Scientist: Which surface of the target, an Mth938-like domain-containing protein, does this helical minibinder cover?

Target sequence: MAVPKIDSYHFGMIVIDGRPYLRDVIIYPDRVEGKWWREEGHSVAPADVWEVLQSPPEVLVIGQGSAGRMEVPDETRQRLRQAGIEVIAEPTARACETYHRLCEKRRVVAALHLTC

Starting binder: SEALSREELDDFIRYVEQVAEDLGEDASPEEIRRIAEGLAPEFYERMRALERELEEAVERGDEERIAELEAASEELFDEFERRIVRRLRERRRQ

Modelled complex:
């Protein structure tokens, strides 16, 4: 099966495999979760990436919002690294480009914050 | 201020199509496009304005304004979904 493809990203909207999403998403190799919810809106706690930690990809790409304001705390980065996951955290437009570059070559999950 | 791009219009057409599908509305491609053309310019203009304001507030470190703009973004999404739903339902009553 083909991995999900990001068709476009604009502030507040991402289109994946022809389907628009207006809330934050996680792109797994085999599906898209269209309601990525976090306890703190501008921070990624380990609980917010629980499924990622249970089924580790090679790379987790984190889209930090349009201005890169969503934090990925050291605790979360350490938990991900301990699970063998390479973490790439970037402003979301850049994160989409990184996902495009990697998604057919490696097992990648992308967790994307679409706004601030 | 910026003109609507073809990609933006195509994405908004997909959005209207998805809303119609979720509602069980059997809107034609022409009806979908008409609704999208009528709403997309305003949607993207307001989204770009919000993005600019957020970038400025982030640069200033204005956390209170950032929170307000996050809420405004959510309200904008809700508003446009309702406007799409209304347009889809109104076409059916004709």

Colleague: It covers a patch of strands and loops. Binder helix 1 lies against target S8, H10, M13, V15 and P20. Helices 2 and 3 reach the target's loops, including F11, G12, H42, R69 and C116. All structures and binding outcomes here come from computation rather than experiment.

Scientist: What does E7R do in helix 1?

Colleague: It ranks better and becomes the baseline. The glutamate rested against target S8 and H10. Arginine keeps S8 and hydrogen-bonds to the backbone of target D7. That bond, and a positive charge near an acidic residue, may explain the gain.

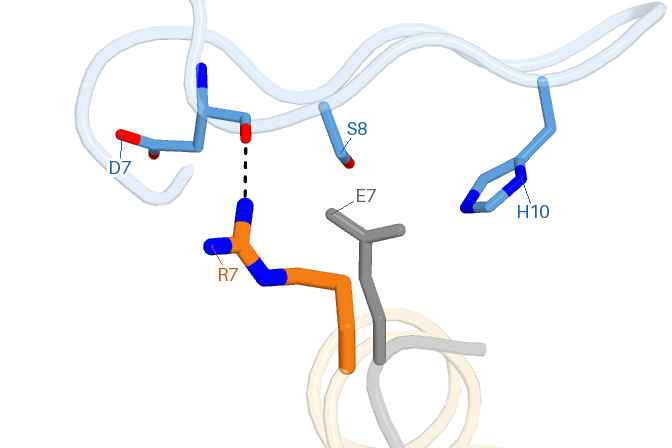
E7R beside target D7, S8 and H10, with the old side chain gray, the new one orange and target residues blue. These views use one predicted model apiece and draw its polar contacts as dashes; the text counts only contacts that most of the models share.

Scientist: And E55K, in helix 2?

Colleague: That design ranks far worse and is dropped. The glutamate had no stable contact with the target, and with lysine the binder's placement is uncertain, so contacts cannot explain the drop.

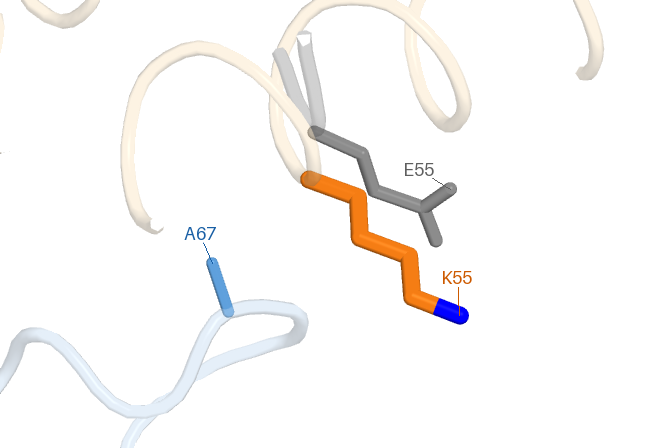
E55K near target A67, with the variant laid onto the earlier design's pose.

Scientist: What about Y44F, also in helix 2?

Colleague: Predicted binding is improved, and the swap stays. Tyrosine touched target H10, while phenylalanine touches both H10 and M13. Shedding the hydroxyl probably suits the ring to a nonpolar neighbor like methionine.

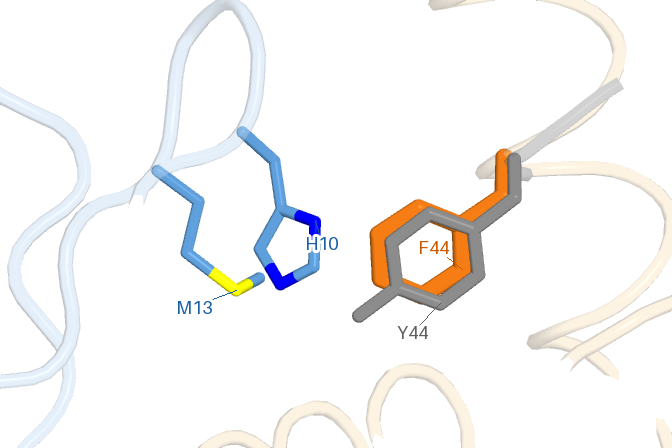
Y44F with target H10 and M13.

Scientist: How does R14Y fare in helix 1?

Colleague: It ranks worse, so arginine remains. Tyrosine keeps the arginine's contacts with target G18 and P20 and adds V15, but binder Y15 loses P20. The new ring may simply trade one contact for another.

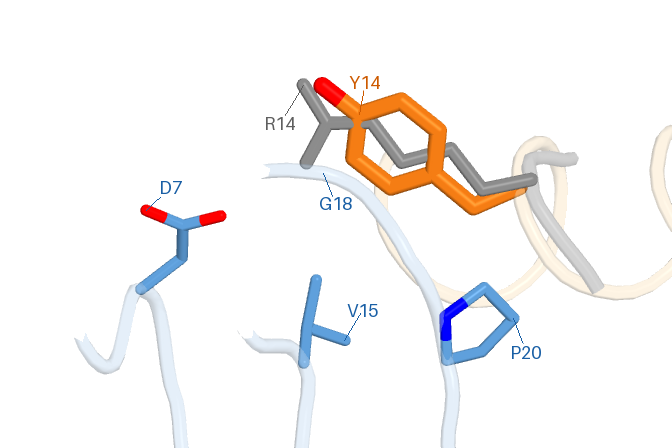
R14Y among target D7, V15, G18 and P20.

Scientist: What happens with S73Y in helix 3?

Colleague: The design is predicted to bind far worse and is set aside. Serine only grazed target F11 and C116. Tyrosine lies against target G12 and T115, while binder F77 loses T115 and binder E70 stops packing against target H42. Despite some new contacts elsewhere, the ring seems too bulky here.

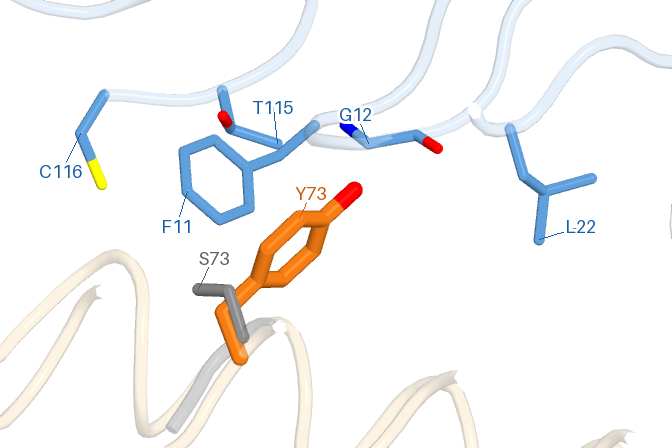
S73Y with target F11, G12, L22, T115 and C116.

Scientist: Suppose the swaps are E55K/S73T?

Colleague: The pair ranks better, and both enter the baseline. Where the glutamate had no steady partner, K55 hydrogen-bonds to target S66, as binder E51 now does too. T73 brushes target F11 and T115, a light touch like the serine's. Neither swap can take the credit alone. E55K fared badly by itself, before Y44F, so its effect apparently depends on context.

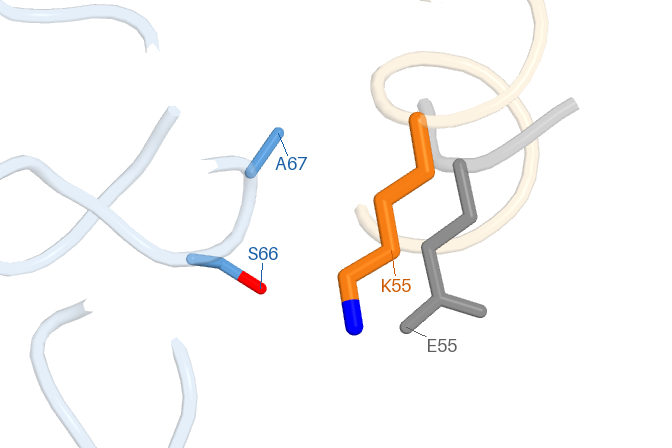
E55K beside target S66 and A67.

Scientist: What if helix 2 takes E51D?

Colleague: Predicted binding is essentially unchanged, and the baseline stands. Aspartate retains the glutamate's contact with target F11 and its hydrogen bond to S66, so the shorter chain seems adequate.

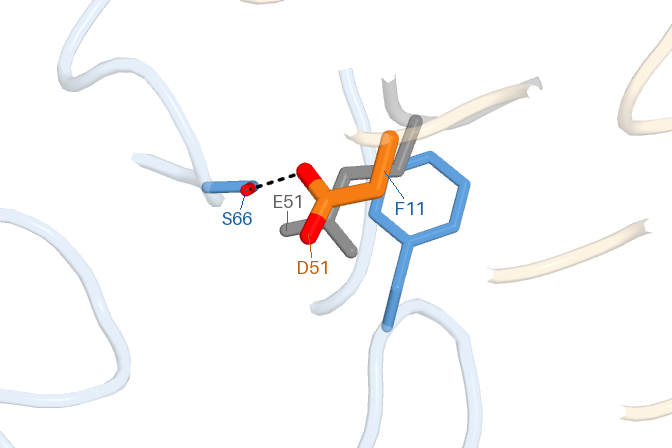
E51D with target F11 and S66.

Scientist: And F44L?

Colleague: It ranks far worse, so phenylalanine stays. The ring lay against target H10, whereas leucine finds no lasting partner. It is similarly hydrophobic but probably lacks the reach and flat face to cover the histidine.

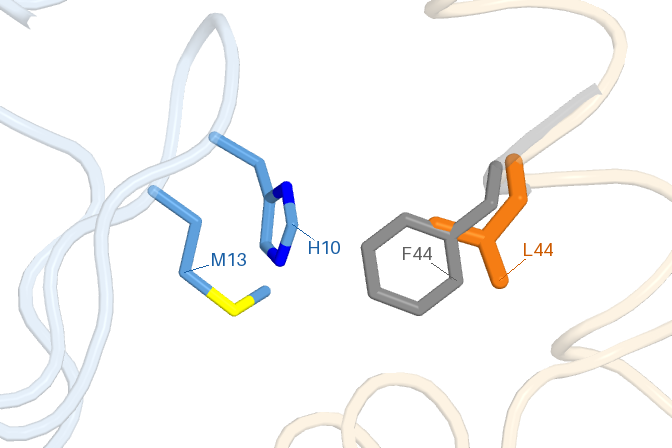
F44L near target H10 and M13.

Scientist: How about E51P?

Colleague: It ranks about level and is not adopted. Proline still touches target F11 but gives up the hydrogen bond to S66, and nearby contacts reshuffle. That bond looks dispensable, although proline is generally a risk inside a helix.

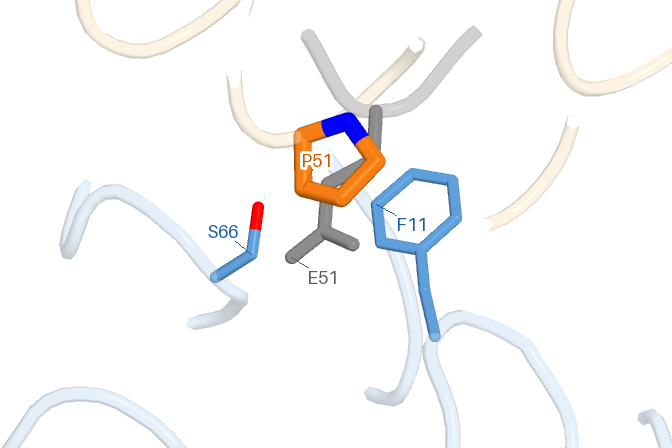
E51P beside target F11 and S66.

Scientist: What does L54N do, further along helix 2?

Colleague: Predicted binding hardly moves, and leucine is retained. It touched target F11 and C116, while the polar asparagine keeps only C116. Binder E70 and T73 gain contacts with target C116 and T115 respectively, which may compensate.

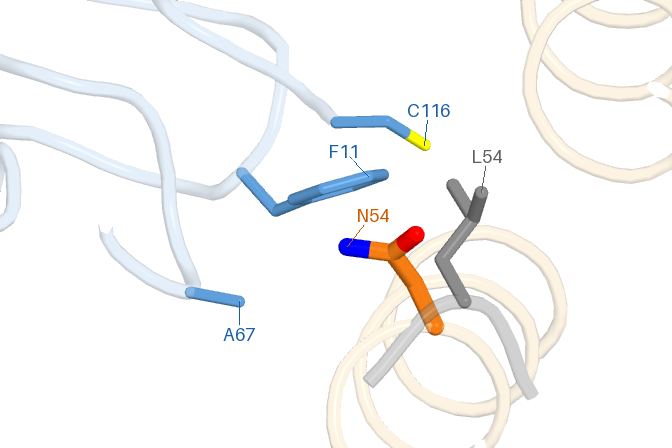
L54N with target F11, A67 and C116.

Scientist: What about D11S/Y15L in helix 1?

Colleague: The design ranks about the same, so neither swap is kept. Serine preserves the aspartate's hydrogen bonds to target S8 and H10 but loses target V15. Leucine only skims target P20 and L22, where tyrosine covered both along with M13. Binder R7 and E8 pick up target H10, perhaps offsetting those losses.

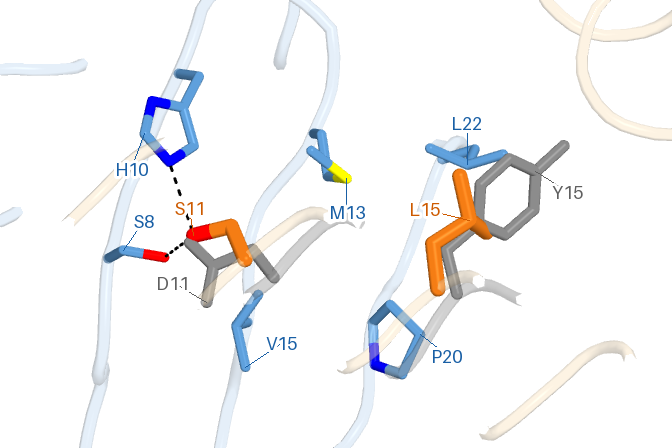
D11S/Y15L with target S8, H10, M13, V15, P20 and L22.

Scientist: And F77L in helix 3?

Colleague: It is predicted to bind better and becomes the baseline. Phenylalanine pressed against target G12, L22 and T115, while leucine just brushes G12 and L22. Binder E70 gains packing against target H42 and C116, and binder L54 reaches target A67. A smaller side chain may let the helices settle against those loops.

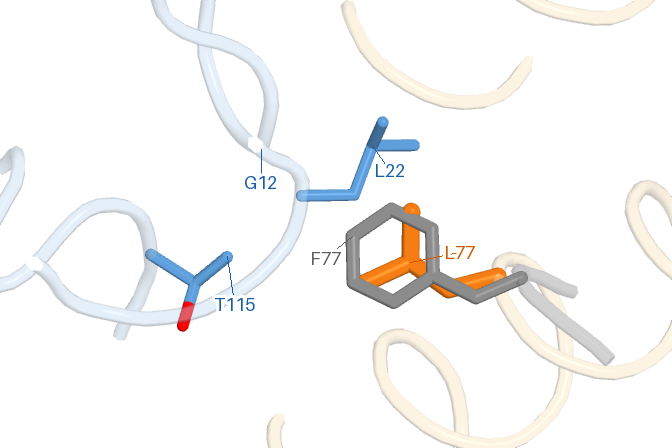
F77L near target G12, L22 and T115.

Scientist: How does D11E/E51A do?

Colleague: Predicted binding is reduced, and the pair is discarded. E11 keeps the aspartate's hydrogen bonds to target S8 and H10 and its contact with V15. A51 retains target F11 but loses S66. Binder K55 also loses S66, and binder R7 loses target S8. Proline shed the S66 bond without penalty, so that loss alone is a weak explanation, and either swap could be responsible.

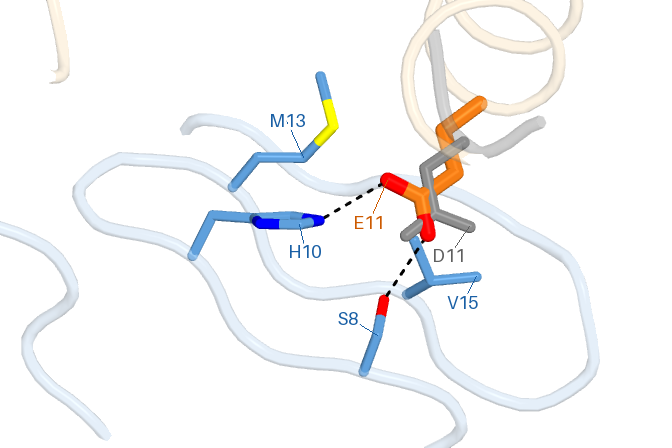
D11E with target S8, H10, M13 and V15.

Scientist: What does F44L do on the current baseline?

Colleague: It ranks worse and is left out. Phenylalanine covered target H10 and M13, but leucine only grazes H10. Binder D11 also loses its hydrogen bond to H10, and binder F43 loses M13, suggesting that the ring supports its neighbors.

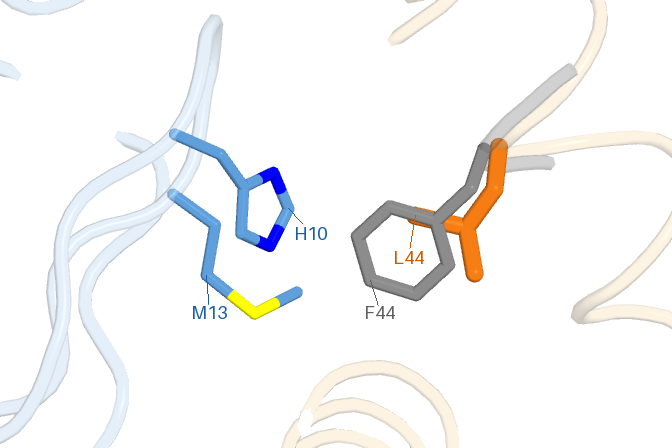
F44L beside target H10 and M13.

Scientist: And V58E in helix 2?

Colleague: There is little change in predicted binding, so valine stays. Glutamate keeps its contacts with target A67 and R69 and adds a salt bridge to R69. Such pairs often gain little when water competes for the charges, which may apply here.

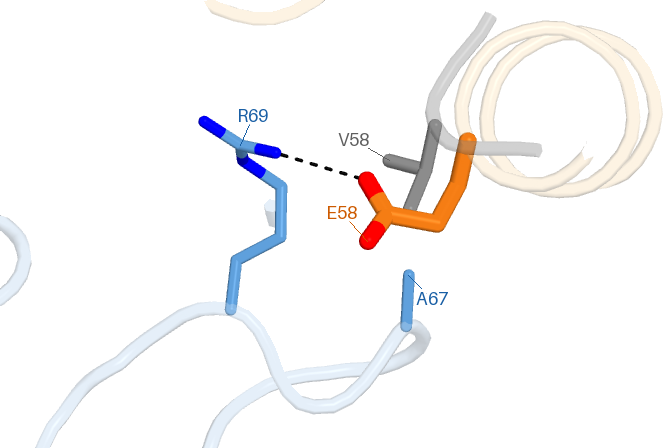
V58E with target A67 and R69.

Scientist: How does R14Y fare in this background?

Colleague: It ranks about the same and is not taken up. Tyrosine again adds target V15 to the arginine's G18 and P20 contacts. This time binder Y15 keeps P20, which might be why there is no penalty.

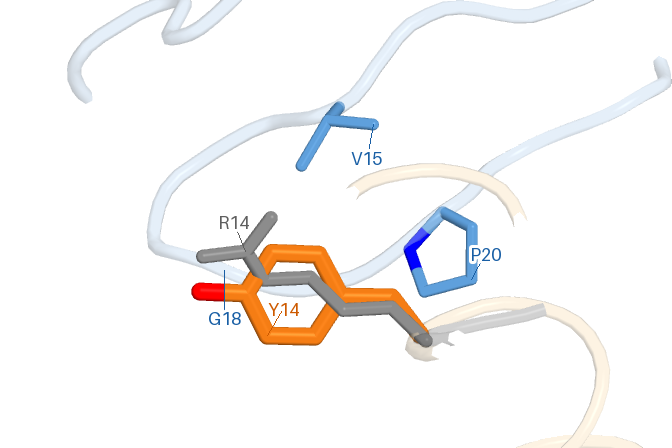
R14Y with target V15, G18 and P20.

Scientist: Which design comes out best overall?

Colleague: The one carrying E7R/Y44F/E55K/S73T/F77L. It ranks far better than the start, and its interface is predicted with confidence.

Final binder: SEALSRRELDDFIRYVEQVAEDLGEDASPEEIRRIAEGLAPEFFERMRALERELKEAVERGDEERIAELEAATEELLDEFERRIVRRLRERRRQ

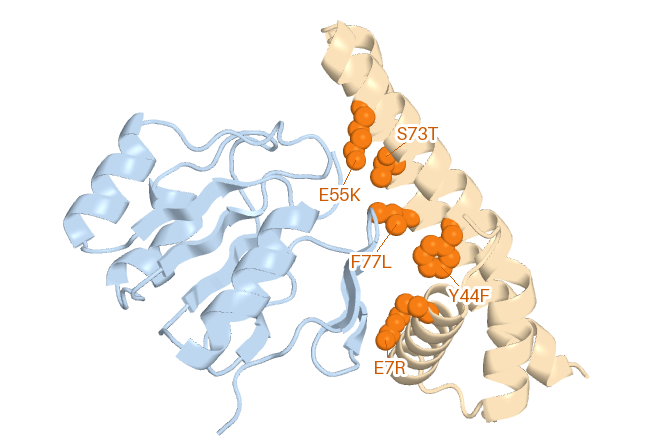
The whole final complex, with the target pale blue, the binder pale orange and side chains that differ from the start as orange spheres.

Scientist: So what does this target want from a binder?

Colleague: Along the target's strands, the predictions favor phenylalanine at binder position 44, over target H10 and M13, and arginine at 7, near target D7 and S8. Binder D11 hydrogen-bonds to target S8 and H10, as other polar side chains there can, while binder R14 and Y15 cover target P20.

At the loops, binder M47, E51 and L54 surround target F11, with some freedom at 51 and 54. Binder E63 pairs with target R69, and binder E70 hydrogen-bonds to target H42. The predictions favor modest side chains facing target G12 and T115, with leucine at 77 and threonine at 73, the latter tested only together with lysine at 55, which reaches target S66.

They argue against leucine at 44, tyrosine at 73, E55K alone and the D11E/E51A pair. An added contact, such as a ring at 14 or a salt bridge at 58, need not improve predicted binding.